# Reading a Nanobody Interface on a NolW-like Domain

The target is a NolW-like domain-containing protein from bacteria, and the binder is a nanobody. All structures and binding outcomes described here are computed, and none has been measured.

Target sequence: MKKFAVVIFMMAFCSTGFADLSQKVTMDFRDTDIREIFKLISEKAGMGIVIEKSVCGNMTLTIKNSTAKEALDMVSEASRFSWEKRGDTVLVTSKPLFIRKIRMIQLKHINFAEAAKILHHSVTGDLKVSPCEHLNGLVLNGTADAMAEAMLIIGYIDKKPVK

Starting nanobody, numbered sequentially along the chain shown: QVQLVESGGGLVQPGGSLRLSCAASGFTFSPSNMGWYRQAPGKQRELVARFLKGLLEIYADSVKGRFTISGDNAKNTVYLQMNSLKPEDTAVYYCNAARYENETSPNKTKYWGQGTQVTVSS

Predicted complex (target, then binder):
Amino acid sequence: MKKFAVVIFMMAFCSTGFADLSQKVTMDFRDTDIREIFKLISEKAGMGIVIEKSVCGNMTLTIKNSTAKEALDMVSEASRFSWEKRGDTVLVTSKPLFIRKIRMIQLKHINFAEAAKILHHSVTGDLKVSPCEHLNGLVLNGTADAMAEAMLIIGYIDKKPVK
Amino acid sequence: QVQLVESGGGLVQPGGSLRLSCAASGFTFSPSNMGWYRQAPGKQRELVARFLKGLLEIYADSVKGRFTISGDNAKNTVYLQMNSLKPEDTAVYYCNAARYENETSPNKTKYWGQGTQVTVSS
Repeated sequence: MKKFAVVIFMMAFCSTGFADLSQKVTMDFRDTDIREIFKLISEKAGMGIVIEKSVCGNMTLTIKNSTAKEALDMVSEASRFSWEKRGDTVLVTSKPLFIRKIRMIQLKHINFAEAAKILHHSVTGDLKVSPCEHLNGLVLNGTADAMAEAMLIIGYIDKKPVK
Repeated sequence: QVQLVESGGGLVQPGGSLRLSCAASGFTFSPSNMGWYRQAPGKQRELVARFLKGLLEIYADSVKGRFTISGDNAKNTVYLQMNSLKPEDTAVYYCNAARYENETSPNKTKYWGQGTQVTVSS
């Protein structure tokens, strides 16, 4: 019926697949791949979807009688991912604060194993620390906030020993 | 239930001082597992000050010499004394604490407080 209402504007009540983010959706997701969650909401709204490669993880949520826009907003607010409308397409990307960076650091004074231990215990953000033993170094892989925190900590601990 | 409650924020003129407190309840934290972070509008949350093992104090470059972190084990509380405040220090200040599964494990649960607003303006 609503499809045919759109075509009254254009032609007879022939249904068209117009994108409509105001369309109401009710969905229940349990430990569901977030890519599938974005995809299903977008499909209900008649939208295409493009998902950045970095989008991953599972999510549990219930959506009750919400617009597709509100549903996408809820998924975005509860995750590290954002969405935007590009024509009839939902584009899903990492929020700028969660984009991961990889950095190789060569330590001047502290041993790589000791530095890694301190970072594992102290950094609050999402950071993976891998040793580069032959250079007395670390490979850091993390979000911008975690990287900044790690670099600050390294600046304090990578000092000549105090007698 | 573990909770962190920040207090001591407010509005202050440039050059002024504030002392922030973070009281932890529901679990006893070592100050070495606690720290202060801040987030200004449109910016990422950043480390302001924390302790490292052996109670080494570390500070962001932008606050070094002006801010001092301290702890009170008996009160399960850490403090941030903020002196010579600048408009650039305007942010919501968050307390973070970590609860470790055991002392040799990298596994930990991180807790954040609700934040306290600090506004430095004429």

## CDR3 and the neighbouring loops

The first variant carries two changes in CDR3, N102S and N107L. Together they are predicted to impair binding relative to the starting design. The first change shortens a polar side chain, and the second replaces a polar one with a greasy one. Neither the starting design nor the variant has a placement on the target that the model trusts, so no contact can explain the drop. The starting design stays the best so far.

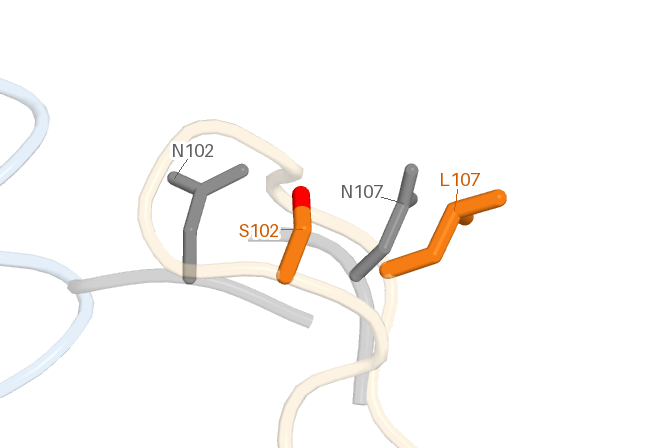
Close-up of N102S and N107L, with the old side chains in gray and the new ones in orange; no target residue (these would be blue) is close enough to be drawn. These views use one predicted model apiece and draw its polar contacts as dashes; a bond that most other predictions lack is treated as absent in the text.

N107L appears again in another variant, now beside N33S in CDR1. Predicted affinity falls here too, and the starting design is kept. Serine is smaller than asparagine but still polar, while leucine gives up polarity at 107. With no reliable docked arrangement before or after, the cause stays open, and the two changes cannot be separated.

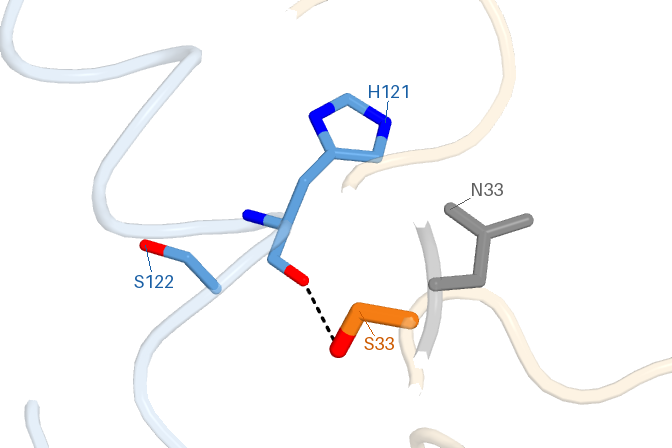
Close-up of N33S, with the target's H121 and S122 drawn.

Next come I58V in CDR2 and N96L near the start of CDR3. This pair scores below the best design so far in computed affinity, and neither change is carried forward. I58V is a mild trim of one greasy side chain, whereas N96L swaps a polar group for a greasy one. The larger shift in chemistry is at 96, but that alone does not show which change is responsible, and the model offers no dependable contacts to consult.

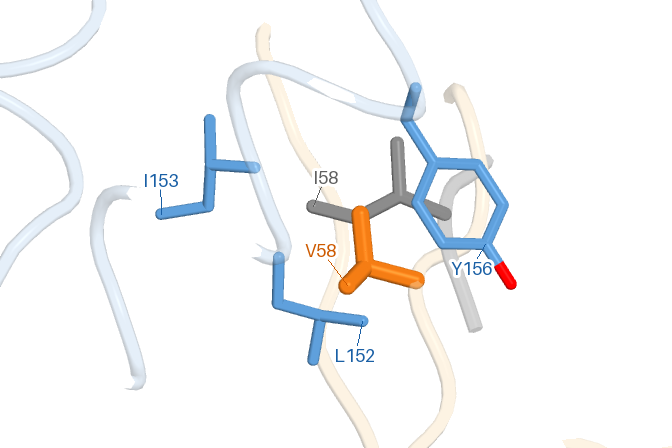
Close-up of I58V, with the target's L152, I153 and Y156 drawn.

Two further CDR3 changes, Y100N and K108L, are made together. They are predicted to be harmful, and the starting design remains the reference. Y100N removes an aromatic ring, and K108L removes a positive charge along with its hydrogen-bonding ability. Either loss could plausibly matter, but the binding position is uncertain on both sides of the comparison, so this is only an inference from the side chains themselves.

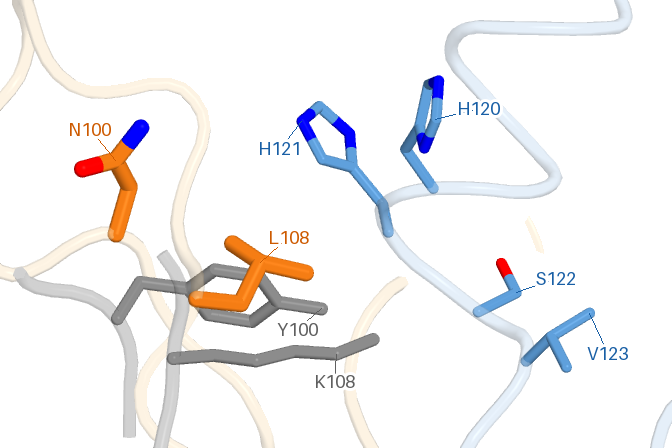
Close-up of K108L and Y100N, with the target's H120, H121, S122 and V123 drawn.

A98I and N107L, both in CDR3, form another pair. This one is predicted to improve binding, and both changes are carried forward. The model now commits to a placement. In it, the binder's I98 rests against the target's S122 and T124, while L107 has no lasting contact with the target. The larger greasy side chain at 98 probably gives the loop more surface to bury, though A98I is never seen without N107L. The earlier drops with N107L came in other company, so they do not settle its own effect.

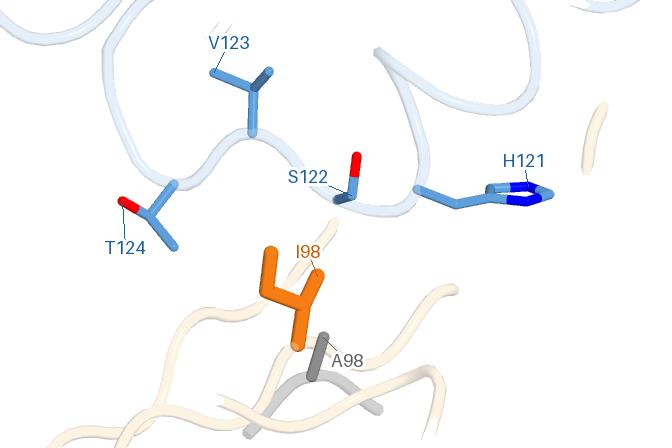
Close-up of A98I, the old binder laid onto the new pose, with the target's H121, S122, V123 and T124 drawn.

## CDR2 against the target helices

From this improved design, L52A and L56Q alter two leucines in CDR2. The pair is predicted to be strongly harmful, and the best design so far is unchanged. Before the changes, the binder's L52 nestles against the target's I118 and I153, while L56 has no stable partner. Afterwards the model loses its confident placement. Alanine is too small to fill the space leucine occupies, which is a likely part of the loss, although L56Q could also contribute.

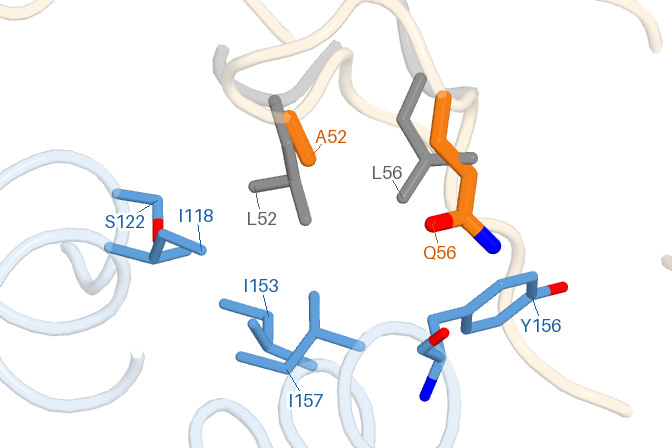
Close-up of L52A and L56Q, the variant laid onto the earlier design's pose, with the target's I118, S122, I153, Y156 and I157 drawn.

Y59E in CDR2 is combined with P106D in CDR3. Predicted affinity falls far below that of the best design so far, which is retained. In that design, Y59 uses its backbone, not its ring, to hydrogen-bond with the target's Y156, and P106 only grazes H120. No trustworthy placement survives. The changes add two negative charges, but the earlier contacts do not show why that should cost so much.

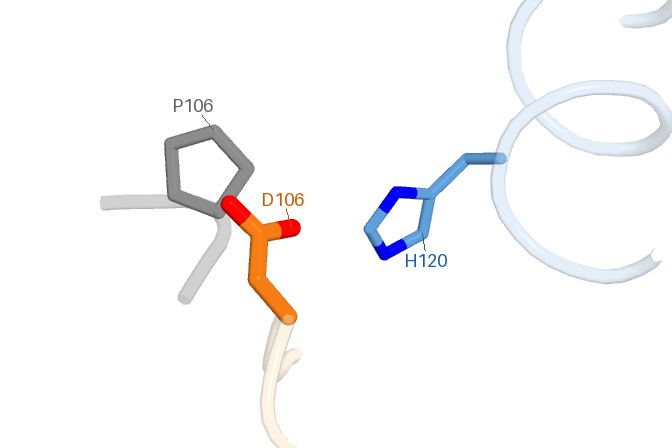
Close-up of P106D, with the target's H120 drawn.

L52V and P106Q again pair a CDR2 position with a CDR3 one. The variant is predicted to bind less well than the best design so far, so both changes are dropped. Valine stays greasy but is shorter than the leucine that sits against the target's I118 and I153, and it may fill that space less well. P106 had only a marginal contact with H120. The confident placement is lost, and the separate effect of each change is unknown.

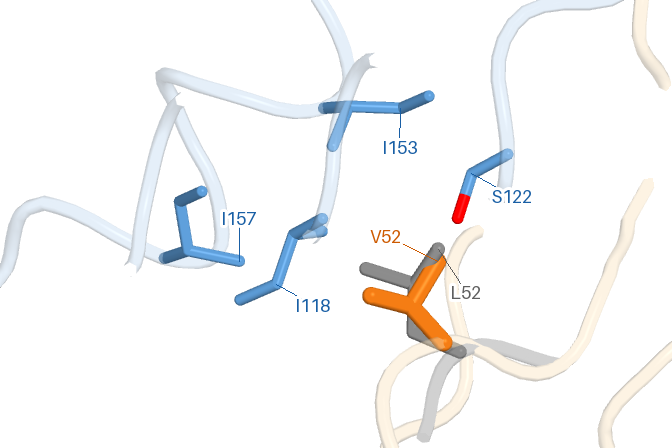
Close-up of L52V, with the target's I118, S122, I153 and I157 drawn.

I58V returns, this time with K108R in CDR3. The pair is predicted to be helpful, and both changes join the best design so far. At 58, the binder's isoleucine lies against the target's I153 and Y156; the valine lies against L152 and Y156, so the contact stays greasy. At 108, the arginine side chain keeps lysine's hydrogen bonds to the backbones of H120 and V123. The binder's L47, in the framework, also gains contact with I153. Retained charge at 108 and that extra greasy contact fit the gain, but the two changes are not isolated.

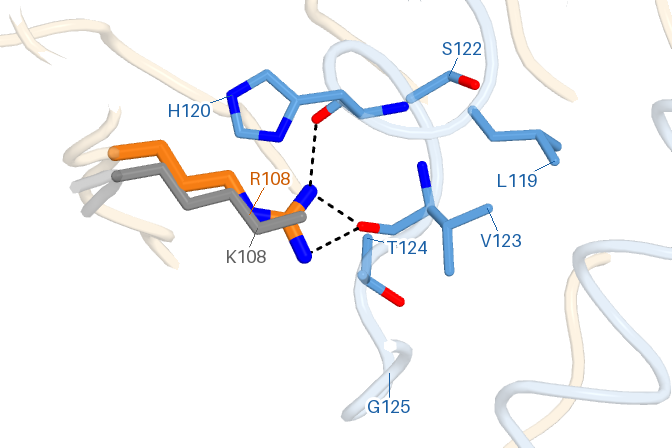
Close-up of K108R, with the target's L119, H120, S122, V123, T124 and G125 drawn.

## Y100 and its surroundings

N96D and Y100K both fall in CDR3. Their combined effect is predicted to be severely harmful, and neither is kept. In the best design so far, N96 lies against the target's T124, and the ring of Y100 lies against H121. The variant has no placement the model trusts. Lysine cannot replace the aromatic surface of tyrosine, a plausible source of trouble, while N96D adds a negative charge whose share of the loss is unclear.

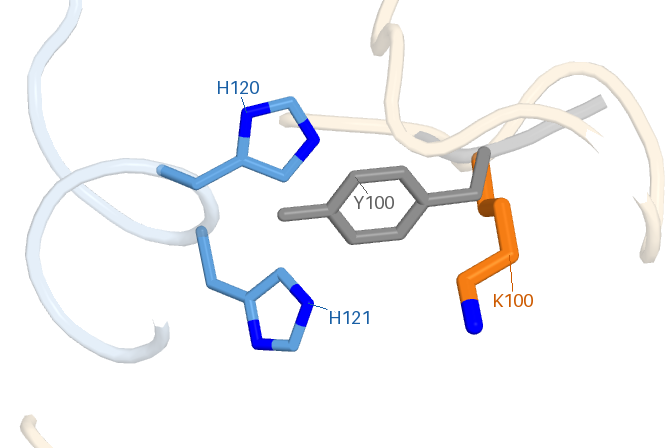
Close-up of Y100K, the variant laid onto the earlier design's pose, with the target's H120 and H121 drawn.

L52F in CDR2 and Y100M in CDR3 keep both positions largely greasy. Even so, the variant scores far below the best design so far in predicted binding, and the earlier residues stay. L52 had been filling space beside the target's I118 and I153, and Y100 had been covering H121. Phenylalanine is bulkier than leucine, and methionine lacks a ring, so either could disturb the fit. With the confident pose gone, the damage cannot be divided between them.

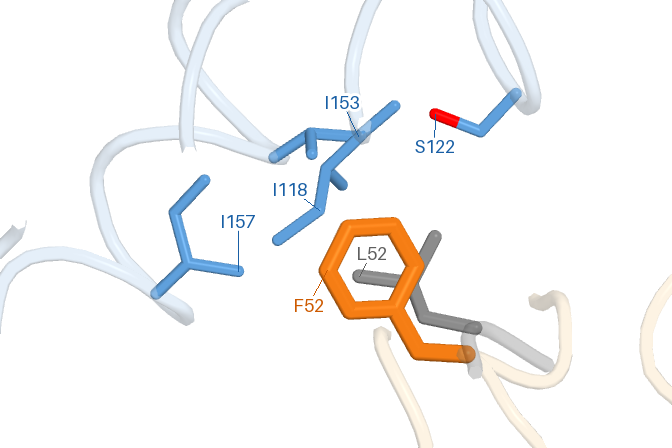
Close-up of L52F, the variant laid onto the earlier design's pose, with the target's I118, S122, I153 and I157 drawn.

V58T and Y100W change CDR2 and CDR3 at once. Binding is predicted to be greatly impaired, and the best design so far stands. The valine had been touching the target's L152 and Y156; threonine is similar in size but brings a polar hydroxyl to that greasy contact. Tryptophan keeps an aromatic character at 100 but is larger than the tyrosine that sits on H121. Either mismatch may contribute to the loss of a reliable placement.

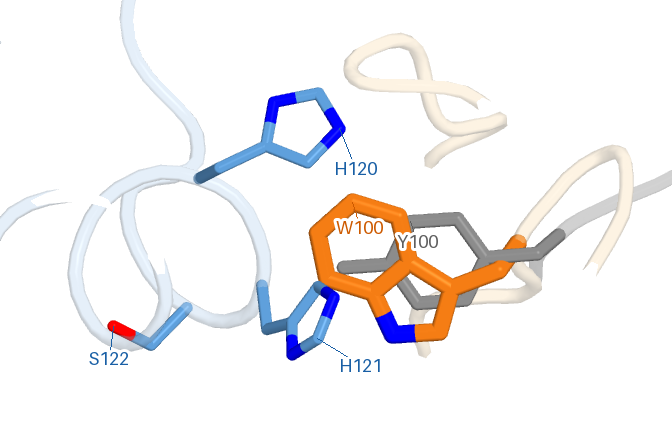
Close-up of Y100W, the variant laid onto the earlier design's pose, with the target's H120, H121 and S122 drawn.

## CDR2 and its edges

L56F and Y59W both place a large aromatic residue in CDR2. The variant is predicted to be much worse than the best design so far, and neither change is adopted. L56 had made only a light touch on the target's Y156 and I157, while Y59 had reached Y156 through a backbone hydrogen bond. Added bulk may disturb this part of the loop, but the modest earlier contacts do not account for the size of the drop.

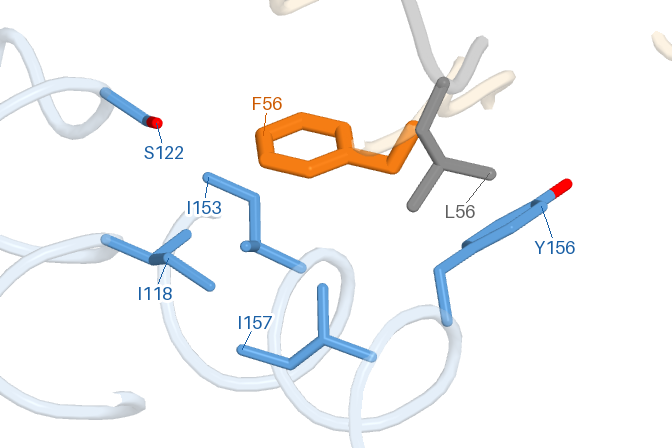
Close-up of L56F, with the target's I118, S122, I153, Y156 and I157 drawn.

R50K and K53R, also in CDR2, preserve positive charge at both positions. Predicted affinity nevertheless falls, and the best design so far is retained. The side chain at 50 keeps its hydrogen bond to the backbone of the target's S122, and lysine adds a salt bridge with E149, but its packing against S122 disappears. L47 also loses its contact with I153. At 53, one positive residue replaces another close to the target's positive K117. The lost packing may outweigh the new salt bridge, though the contacts do not prove it.

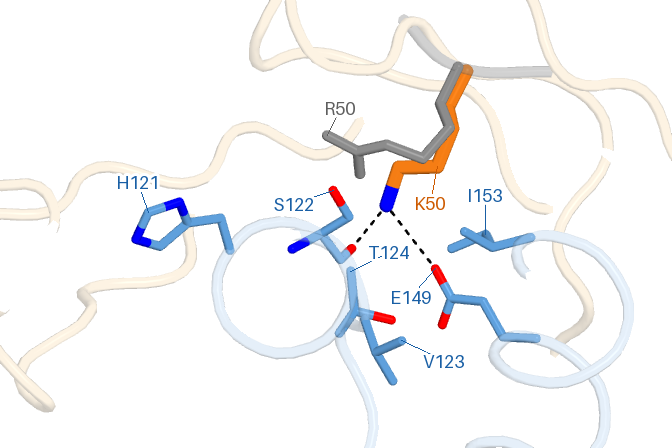
Close-up of R50K, with the target's H121, S122, V123, T124, E149 and I153 drawn.

## The outer part of CDR3 and position 50

E103D and K110Q are both in CDR3. They are predicted to improve binding, and both are carried forward. The shorter aspartate at 103 lies against the target's H121, where glutamate had no lasting contact. At 110, glutamine keeps what lysine had: a side-chain hydrogen bond to the backbone of T124 and packing against the same residue. The new contact at 103 is a reasonable explanation for the gain, but K110Q may contribute too.

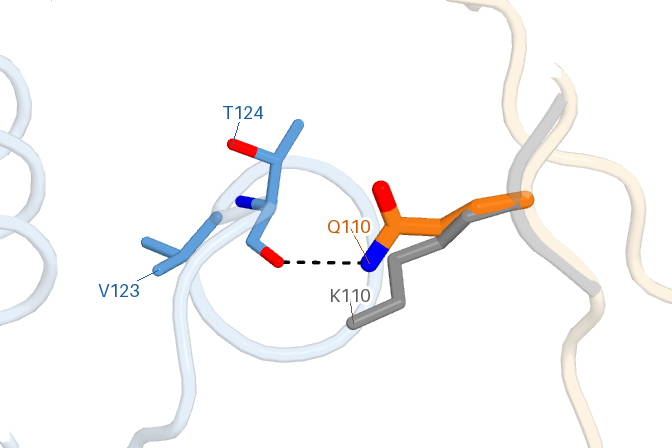
Close-up of K110Q, the old binder laid onto the new pose, with the target's V123 and T124 drawn.

R50Y in CDR2 is paired with N102I in CDR3. This variant is predicted to be far weaker than the best design so far, which is left unchanged. R50 had been hydrogen-bonding through its side chain to the backbone of the target's S122 and packing on that residue, while N102 had only brushed H121. Tyrosine lacks arginine's positive charge and long, flexible reach, which may explain part of the collapse in the modelled placement. N102I could also play a role.

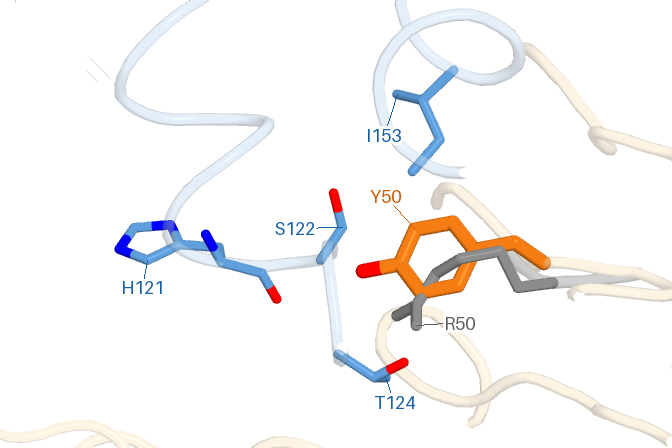
Close-up of R50Y, the variant laid onto the earlier design's pose, with the target's H121, S122, T124 and I153 drawn.

## The assembled interface

The overall best design is the one carrying A98I, N107L, I58V, K108R, E103D and K110Q. It is predicted to bind far better than the starting design, and its modelled interface earns moderate confidence.

Final design: QVQLVESGGGLVQPGGSLRLSCAASGFTFSPSNMGWYRQAPGKQRELVARFLKGLLEVYADSVKGRFTISGDNAKNTVYLQMNSLKPEDTAVYYCNAIRYENDTSPLRTQYWGQGTQVTVSS

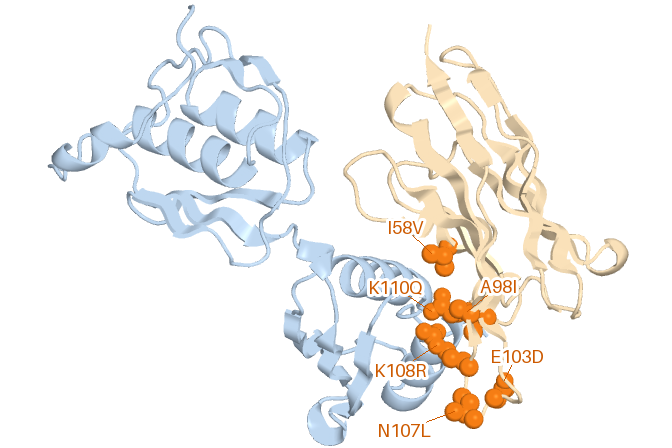
The whole final complex, with the target in pale blue, the binder in pale orange and the side chains that differ from the start as orange spheres.

## What this target wants from a binder

The predictions favor a greasy CDR2 face against the target's helices. Leucine at 52 suits the space beside I118 and I153: alanine, valine and phenylalanine all accompany losses, though always with a second change. A compact greasy residue at 58 suits L152 and Y156, and L47 adds support against E149, L152 and I153. Y59 is best left alone, since both glutamate and tryptophan there accompany large predicted losses.

Around the target's S122 to T124, the predictions favor side chains that can hydrogen-bond to exposed backbone: arginine at 50, arginine at 108 and glutamine at 110. Charge alone does not seem enough at 50, where lysine comes with a lower prediction despite its salt bridge. Isoleucine at 98 adds greasy contact with S122.

Tyrosine at 100 is the favored partner for H121. Asparagine, lysine, methionine and tryptophan all appear in weaker variants, which suggests that both the ring and its size matter. Aspartate at 103 also contacts H121, and asparagine at 96 meets T124.

What to avoid, with the doubt that paired changes leave, is resizing L52, replacing Y100, or putting acidic residues at 59, 96 or 106. The binder's K53 sits near the target's K117, an unfavorable pairing of like charges that arginine does not relieve; a neutral or acidic residue there remains untested.